# Minibinder mutations against a Stenotrophomonas fimbrial subunit

The target is the CS1 type fimbrial major subunit from Stenotrophomonas, a building block of hair-like fibers on the bacterial surface.

Target sequence, possibly a single domain: MKAQGRKAMLALVLAAASTSAHAMHAEIKVWADVDTTLALLKPDGSPLYDQVQLSFNPGTGLLMPWSAPVRVFSNDTGKDVAVRLANAARLLPVVAAPGAKPVPLDVKLNGQLLGTTGQLYPAGDLFDGVVPGASIVMPLAIAHGSDLPSTAPDPITAAGLYEGTVSIILAQLTAAP

Starting minibinder, 69 residues: MTKKERAKKNYEIMKETLEKSYTEENLENFNEFVKIAAKEAGISEFEGYLVTKENLEEFGKLLMKVFDQ

The two are predicted to dock like this:
């Protein structure tokens, strides 16, 4: 009884310290437009991650990256695939504060940076015939990005919750160009 | 690009993520990628390999030996 009471008091102290701390973190929802002819899925065919949390490194002021394996599934592996974001990838501060501003994100599929214009994935680069109807396994990566090409990311200086949605759109292209 | 070269490129992306952000999730994702990509590229040296924080440097040396780098 007393040993259990001491454990309960220690747990309450730890819980209170956790709930009283204001920690900066970022949360990203990731989704894909599901089409019966084309899908972006986990390698086993299960749905993609619906939430991704990027941790913050206070020593650098930057979000720490995340990556995971994915595949494109297609009913016609002879067709190229165009991949784009519905909107520029970014996190927004949930609560306005001095110095809080949008945080750009780099989203890469198979090492190629995605933007709102289509990124072409040739069928020959995606589909090697090893798993029928599926591409090679590829990294999907999300990282702290920059507003300007080839520049270092800007550190986050305003604490708070930052949120955003990364919406990935895939389209099969007609045969040829 | 050969299946092996493609696997090497993609492995390096996933490994860089893990080196920059060692989390349980990134480690699990890295191990799943290694398992699948190695099988699809026919790299028997990685079959059954479980990467940990403690053996990551050793695994990196094995990877370089396999890819001739």
């Amino acid at each position: 009884m007393k040993a259990q009471g001491r454990k309960a008091m220690l747990a309450l102290v730890l819980a209170a310290a956790s709930t009283s701390a204001h920690a900066m973190h970022a949360e990203i929802k990731v989704w894909a437009d599901v089409d019966t002819t084309l899908a972006l899925l986990k390698p086993d065919g299960s749905p993609l991650y619906d939430q991704v949390q990027l941790s913050f490194n206070p020593g650098t002021g930057l979000l720490m990256p995340w990556s995971a394996p994915v595949r494109v599934f297609s009913n016609d592996t002879g067709k190229d695939v165009a991949v784009r974001l519905a909107n520029a990838a970014r996190l927004l501060p949930v609560v306005a504060a001095p110095g809080a501003k949008p945080v750009p994100l780099d989203v890469k599929l198979n090492g190629q940076l995605l933007g709102t214009t289509g990124q072409l994935y040739p069928a020959g680069d995606l589909f090697d015939g090893v798993v029928p109807g599926a591409s090679i396994v590829m990294p999907l990566a999300i990282a702290h990005g920059s507003d300007l090409p080839s520049t270092a990311p800007d550190p986050i200086t305003a604490a708070g919750l930052y949120e955003g949605t990364v919406s990935i759109i895939l389209a099969q292209l007609t045969a040829a160009p | 690009m050969t299946k092996k070269e493609r696997a090497k490129k993609n492995y390096e992306i996933m490994k860089e993520t893990l080196e920059k952000s060692y989390t349980e999730e990134n480690l699990e994702n890295f191990n799943e990628f290694v398992k699948i990509a190695a099988k699809e590229a026919g790299i028997s040296e990685f079959e059954g390999y479980l990467v940990t924080k403690e053996n990551l440097e050793e695994f990196g040396k094995l990877l370089m030996k396999v890819f001739d780098q």

The site spans strands and loops, including the target's stretch from Met64 to Arg71 and the nonpolar Val137, Met138 and Pro139. The binder covers it with two helices. Binder residues discussed here are numbered 40 or below, and target residues higher.

All structures are modeled, and every statement about binding is a prediction drawn from them, not a measurement. Each mutant is made from and compared with the template, the best design so far.

## Lys20 to Glu

Changing Lys20 to Glu, in the binder's first helix, is predicted to strengthen binding. Both side chains rest against the target's Pro65, so the contacts do not explain the gain, though the charge reversal may have a longer-range effect. This mutant becomes the template.

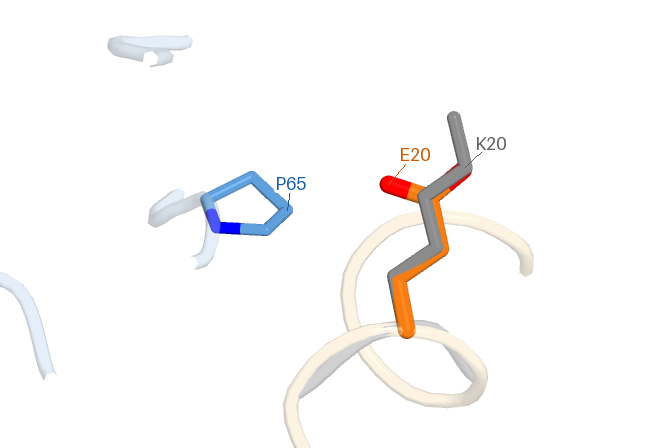
Lys20 to Glu beside Pro65, with the old side chain gray, the new one orange and target residues blue. The close-ups each come from a single predicted structure, whose polar contacts are dashed; the text counts only contacts that most of the models share.

## Met14 to Ile and Thr17 to Ser

The mutant combining Met14 to Ile with Thr17 to Ser is a far poorer predicted binder. In the template, these first-helix residues cover the target's Pro65 through Ala68 and Pro139, and Thr17 hydrogen-bonds to Ser67. The mutant cannot be placed reliably on the target. Branching at position 14 or the missing methyl at 17 could be responsible, and neither mutation is kept.

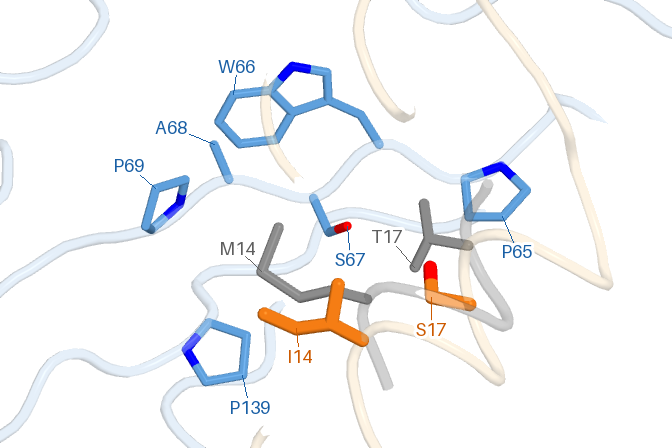
Met14 to Ile and Thr17 to Ser, with the target's Pro65 through Pro69 and Pro139.

## Asn10 to Gln

Lengthening Asn10 to Gln in the first helix is expected to reduce affinity. The amide still hydrogen-bonds to the target's Asn110 and lies against Pro139, and it now reaches the backbone of Val137. The binder's Arg6 also meets Ile136. These added contacts leave the decline unexplained, and the template stays.

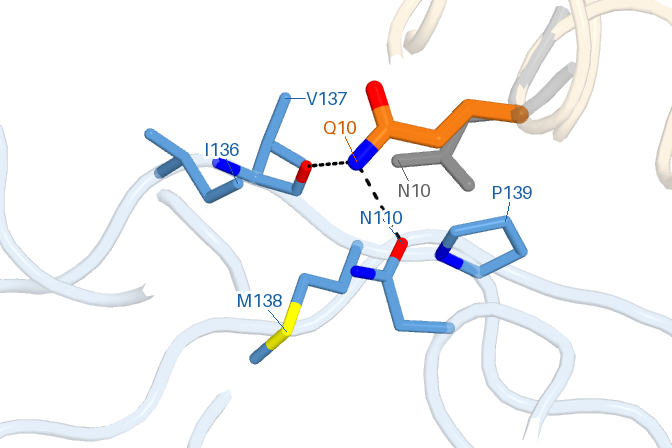
Asn10 to Gln near the target's Asn110, Val137 and Pro139.

## Glu40 to Thr

Replacing Glu40 with Thr in the second helix is predicted to weaken binding. Glu40 forms a salt bridge with the target's Arg71 and touches Val130. The short, neutral Thr keeps only the Val130 contact, and the binder's Phe33 loses touch with Met138. The missing charge pair is the likely cost, so Glu40 remains.

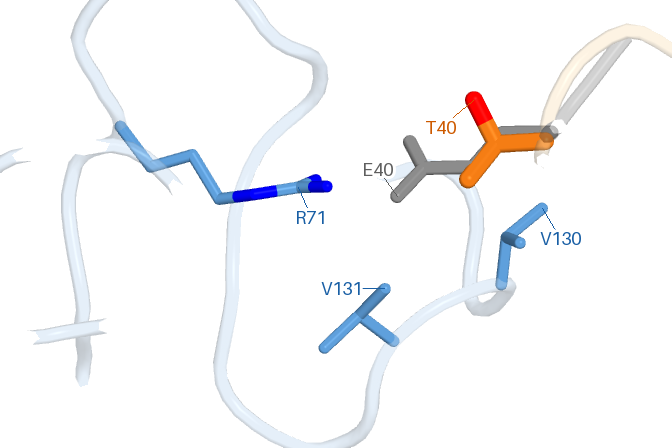
Glu40 to Thr near the target's Arg71, Val130 and Val131.

## Asn10 to Gln and Ala37 to Leu

Together, Asn10 to Gln and Ala37 to Leu are predicted to boost binding. Gln10 hydrogen-bonds to the target's Asn110 and Val137 backbone but leaves Pro139. Elsewhere in the binder, Arg6 gains Ile136 and a salt bridge with Asp128, Ile13 meets Gly111, and Thr17 and Ser21 lose hydrogen bonds.

Since Gln10 alone is disfavored, Leu37 makes the difference in this background. Yet this second-helix residue only grazes Val137, as Ala did, so it may act by adjusting how the helices sit. Both mutations enter the template.

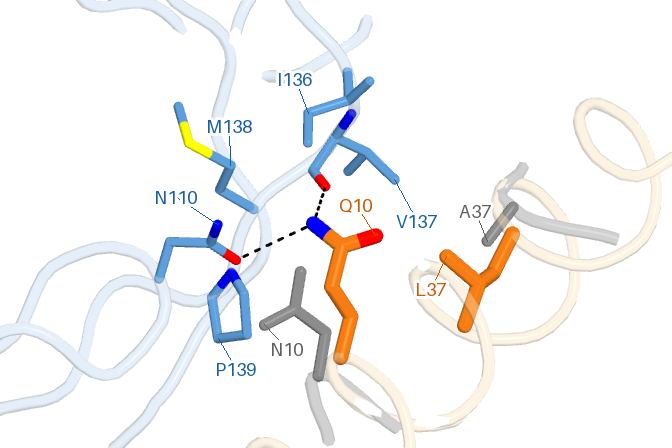
Asn10 to Gln and Ala37 to Leu, with the target's Asn110 and Ile136 through Pro139.

## Arg6 to Gly and Met14 to Glu

Arg6 to Gly with Met14 to Glu is strongly disfavored by the calculation. Gly6 gives up the salt bridge to the target's Asp128 and the contact with Ile136, and glycine tends to destabilize helices. Glu14 trades packing on Ser67 and Ala68 for a hydrogen bond to Ser67, leaving a charge against nonpolar Pro139. Either mutation could account for the loss, and both are dropped.

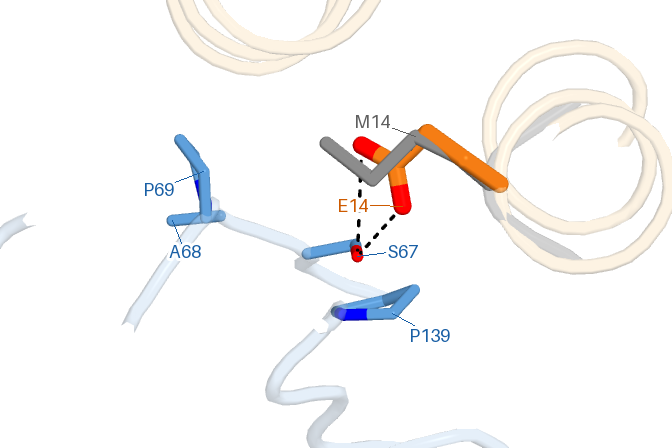
Met14 to Glu near the target's Ser67, Ala68, Pro69 and Pro139.

## Glu40 to Leu

Turning Glu40 to Leu is expected to reduce affinity sharply. Leu still touches the target's Val130 but cannot pair with Arg71, and the binder's Phe33 again loses Met138. As with Thr, the Val130 contact appears unable to make up for the salt bridge. The template is unchanged.

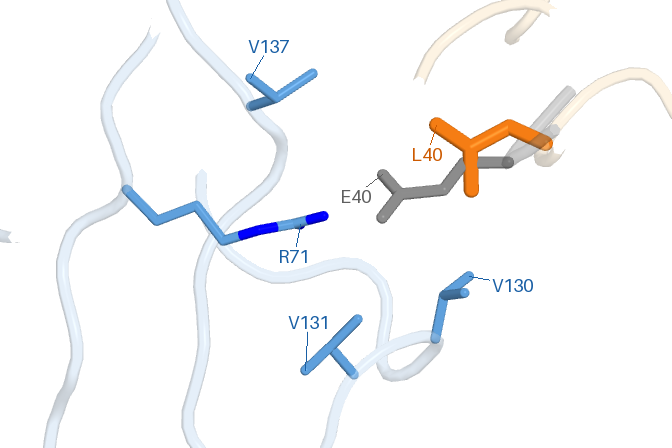
Glu40 to Leu among the target's Arg71, Val130, Val131 and Val137.

## Lys3 to Leu

Lys3 to Leu, early in the first helix, leaves predicted binding about the same. Lys only brushes the target's Asp128 and Val130, whereas Leu settles against both, and the binder's Leu37 closes on Val137. The extra packing brings no evident benefit, and Lys3 stays.

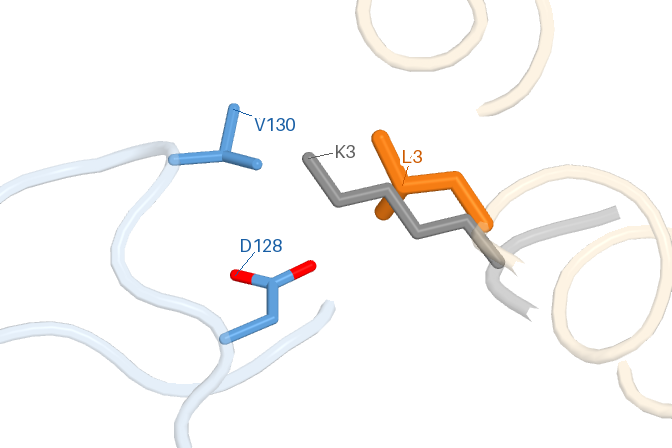
Lys3 to Leu beside the target's Asp128 and Val130.

## Glu40 to Arg

Swapping Glu40 to Arg is predicted to diminish binding. Arg40 abandons the target's Arg71 and Val130 for Ile136 and a salt bridge with Asp128. The binder's Arg6 loses its own bridge to Asp128, and Phe33 loses Met138. The new charge pair thus seems to displace an existing one while leaving Arg71 without its acid. The mutation is not kept.

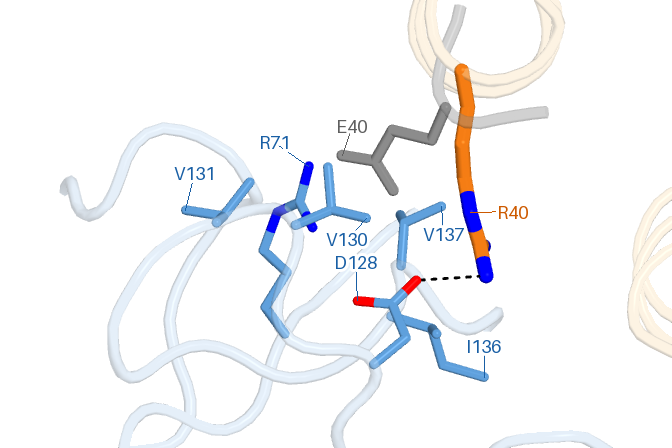
Glu40 to Arg with the target's Arg71, Asp128, Val130 and Ile136.

## Lys3 to Phe

Mutating Lys3 to Phe gives a much poorer predicted binder. No dependable binding arrangement emerges, so there are no new contacts to compare. Because Leu is tolerated, the larger, rigid ring may fit badly near the target's Asp128 and Val130. The template keeps Lys3.

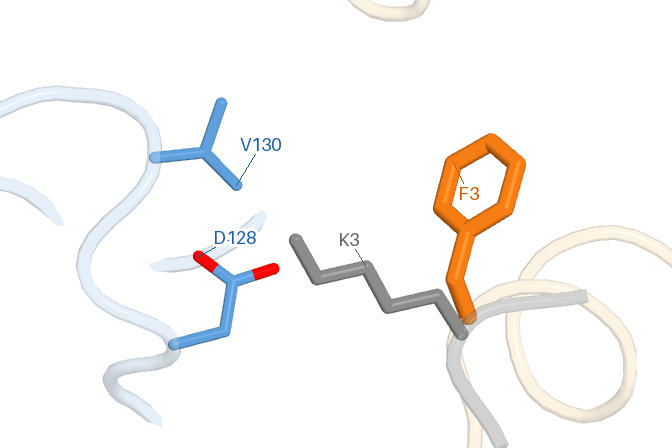
Lys3 to Phe, laid onto the template's pose, beside the target's Asp128 and Val130.

## Asn26 to Glu and Ile36 to Val

The second-helix pair Asn26 to Glu and Ile36 to Val is predicted to weaken binding greatly. Asn26 hydrogen-bonds to the target backbone at Pro65 and Ser67. Glu26 bonds to Ser67 and lies along Trp66 but loses the Pro65 bond, plausibly because a carboxylate cannot donate to a backbone carbonyl. The smaller Val36 retains Pro43 and Val137, while the binder's Met14 slips off Ser67 and Ala68. The effects cannot be separated, and neither mutation is retained.

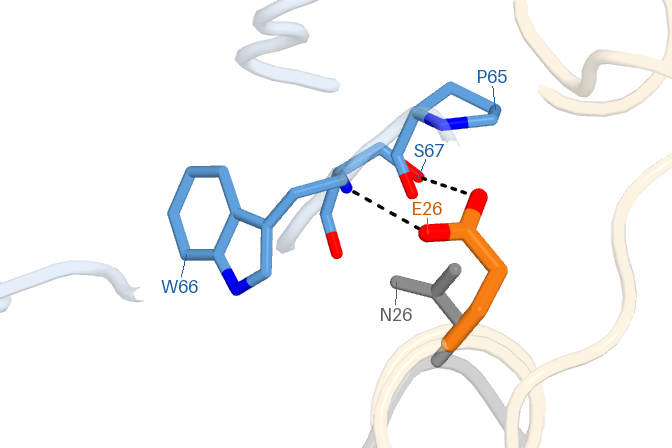
Asn26 to Glu beside the target's Pro65, Trp66 and Ser67.

## Arg6 to Leu and Ile13 to Ala

Combining Arg6 to Leu with Ile13 to Ala is heavily disfavored by the calculation. Leu6 keeps the target's Ile136 but forfeits the Asp128 salt bridge. Where Ile13 covers Gly111 and Pro139 from the first helix, Ala scarcely reaches Pro139. The lost nonpolar cover is a plausible cause, though neither mutation is tested alone. The template stands.

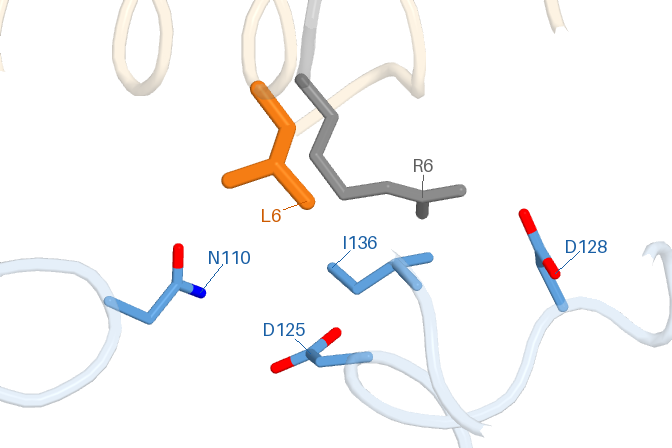
Arg6 to Leu near the target's Asn110, Asp125, Asp128 and Ile136.

## Met14 to Ala and Glu40 to Asp

Met14 to Ala together with Glu40 to Asp is expected to enhance affinity. The shorter Asp40 preserves both the salt bridge to the target's Arg71 and the Val130 contact. Ala14 withdraws from Ser67 and Ala68 and only skims Pro139.

Along the binder's first helix, Arg6 exchanges Asp128 for a hydrogen bond to the Gly124 backbone, Gln10 gains Ile136, Ile13 moves from Gly111 to Asn110, and Thr17 leaves Trp66. Smaller side chains may let the binder settle differently, but neither mutation can be credited alone. Both join the template.

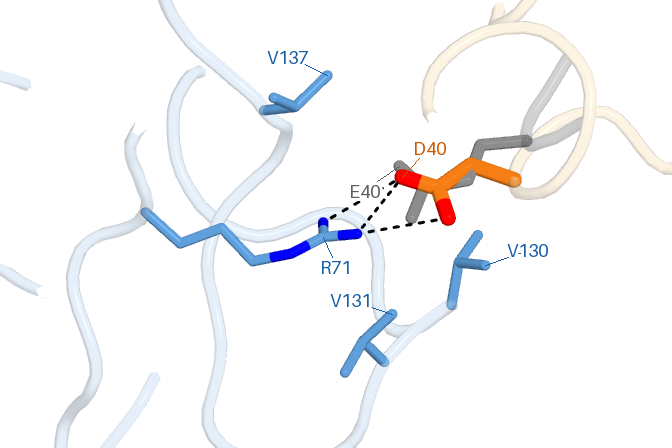
Glu40 to Asp with the target's Arg71, Val130, Val131 and Val137.

## Gln10 to Arg and Ile36 to Glu

With Gln10 to Arg and Ile36 to Glu, expected affinity is essentially unchanged. Arg10 keeps the target's Ile136 and the Val137 backbone bond, but touches Asn110 without a hydrogen bond. Glu36 maintains Pro43 and Val137 and adds a salt bridge to Arg71. However, the binder's Asp40 now lies near the like-charged Asp128, and Arg6 loses Gly124 and Ile136. Gains and losses may cancel, and the mutant is set aside.

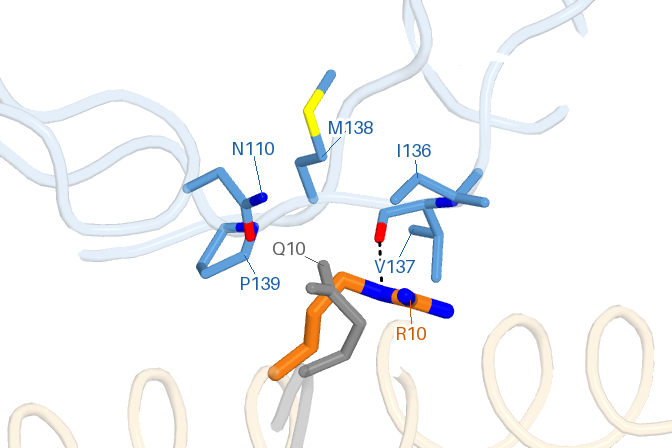
Gln10 to Arg near the target's Asn110, Ile136 and Val137.

## Arg6 to Ile and Glu32 to Val

The calculation is indifferent to Arg6 to Ile paired with Glu32 to Val. Ile6 holds the target's Ile136 without the Gly124 hydrogen bond, and Val32, in the second helix, rests on Pro69 as Glu does. Neither charge appears essential in this background. The template remains as it is.

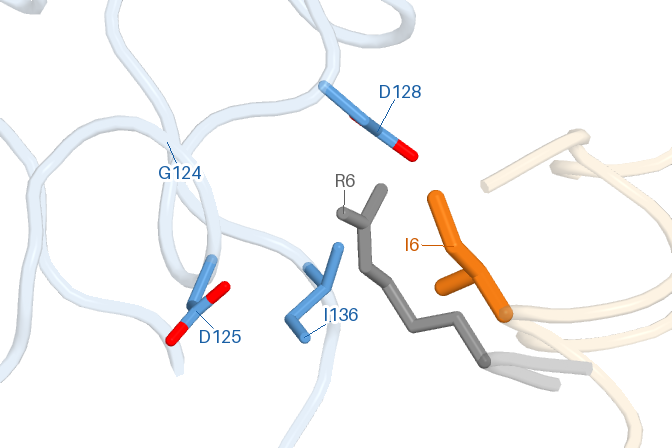
Arg6 to Ile near the target's Gly124, Asp125, Asp128 and Ile136.

## The final design

The best design carries Asn10 to Gln, Met14 to Ala, Lys20 to Glu, Ala37 to Leu and Glu40 to Asp. It is a far better predicted binder than the starting design, and its interface is modeled with confidence.

Final sequence: MTKKERAKKQYEIAKETLEESYTEENLENFNEFVKILAKDAGISEFEGYLVTKENLEEFGKLLMKVFDQ

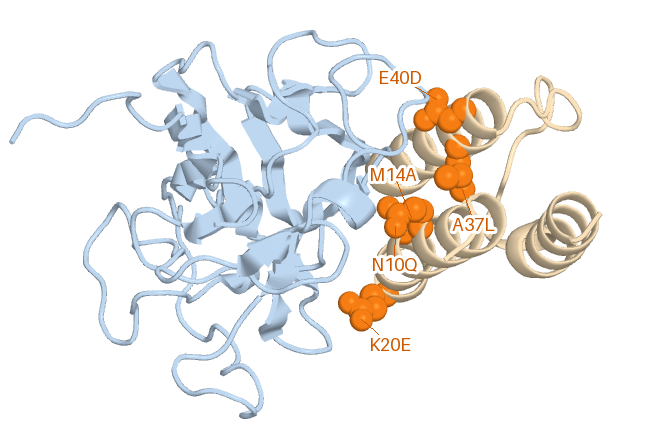
The final complex, with the target pale blue, the binder pale orange and side chains that differ from the start as orange spheres.

## What the target wants from a binder

The predictions most clearly favor an acid at binder position 40, paired with the target's Arg71. Glu and Asp both serve, whereas Thr, Leu and Arg are disfavored.

The modeled nonpolar contacts rest on the binder's Ile13, Phe33 and Ile36, over the target's Pro139, Pro69, Val137 and Pro43. The binder's Gln10, Asn26 and Asn29 offer amides to the target backbone, Glu25 hydrogen-bonds to Trp66, and Thr17 and Ser21 lie against Pro65. Several of these are never mutated, so their importance is inferred from structure alone.

The calculation prefers Glu to Lys at position 20. It favors Gln10 in company with Leu37, and Ala14 in company with Asp40. Positions 6 and 32 tolerate Ile and Val together, and position 3 accepts Leu but not Phe. Gly6, Ala13, Ile14, Glu14, Ser17 and Glu26 warrant caution, although each is disfavored only as part of a pair. Added contacts alone do not reliably improve predicted binding.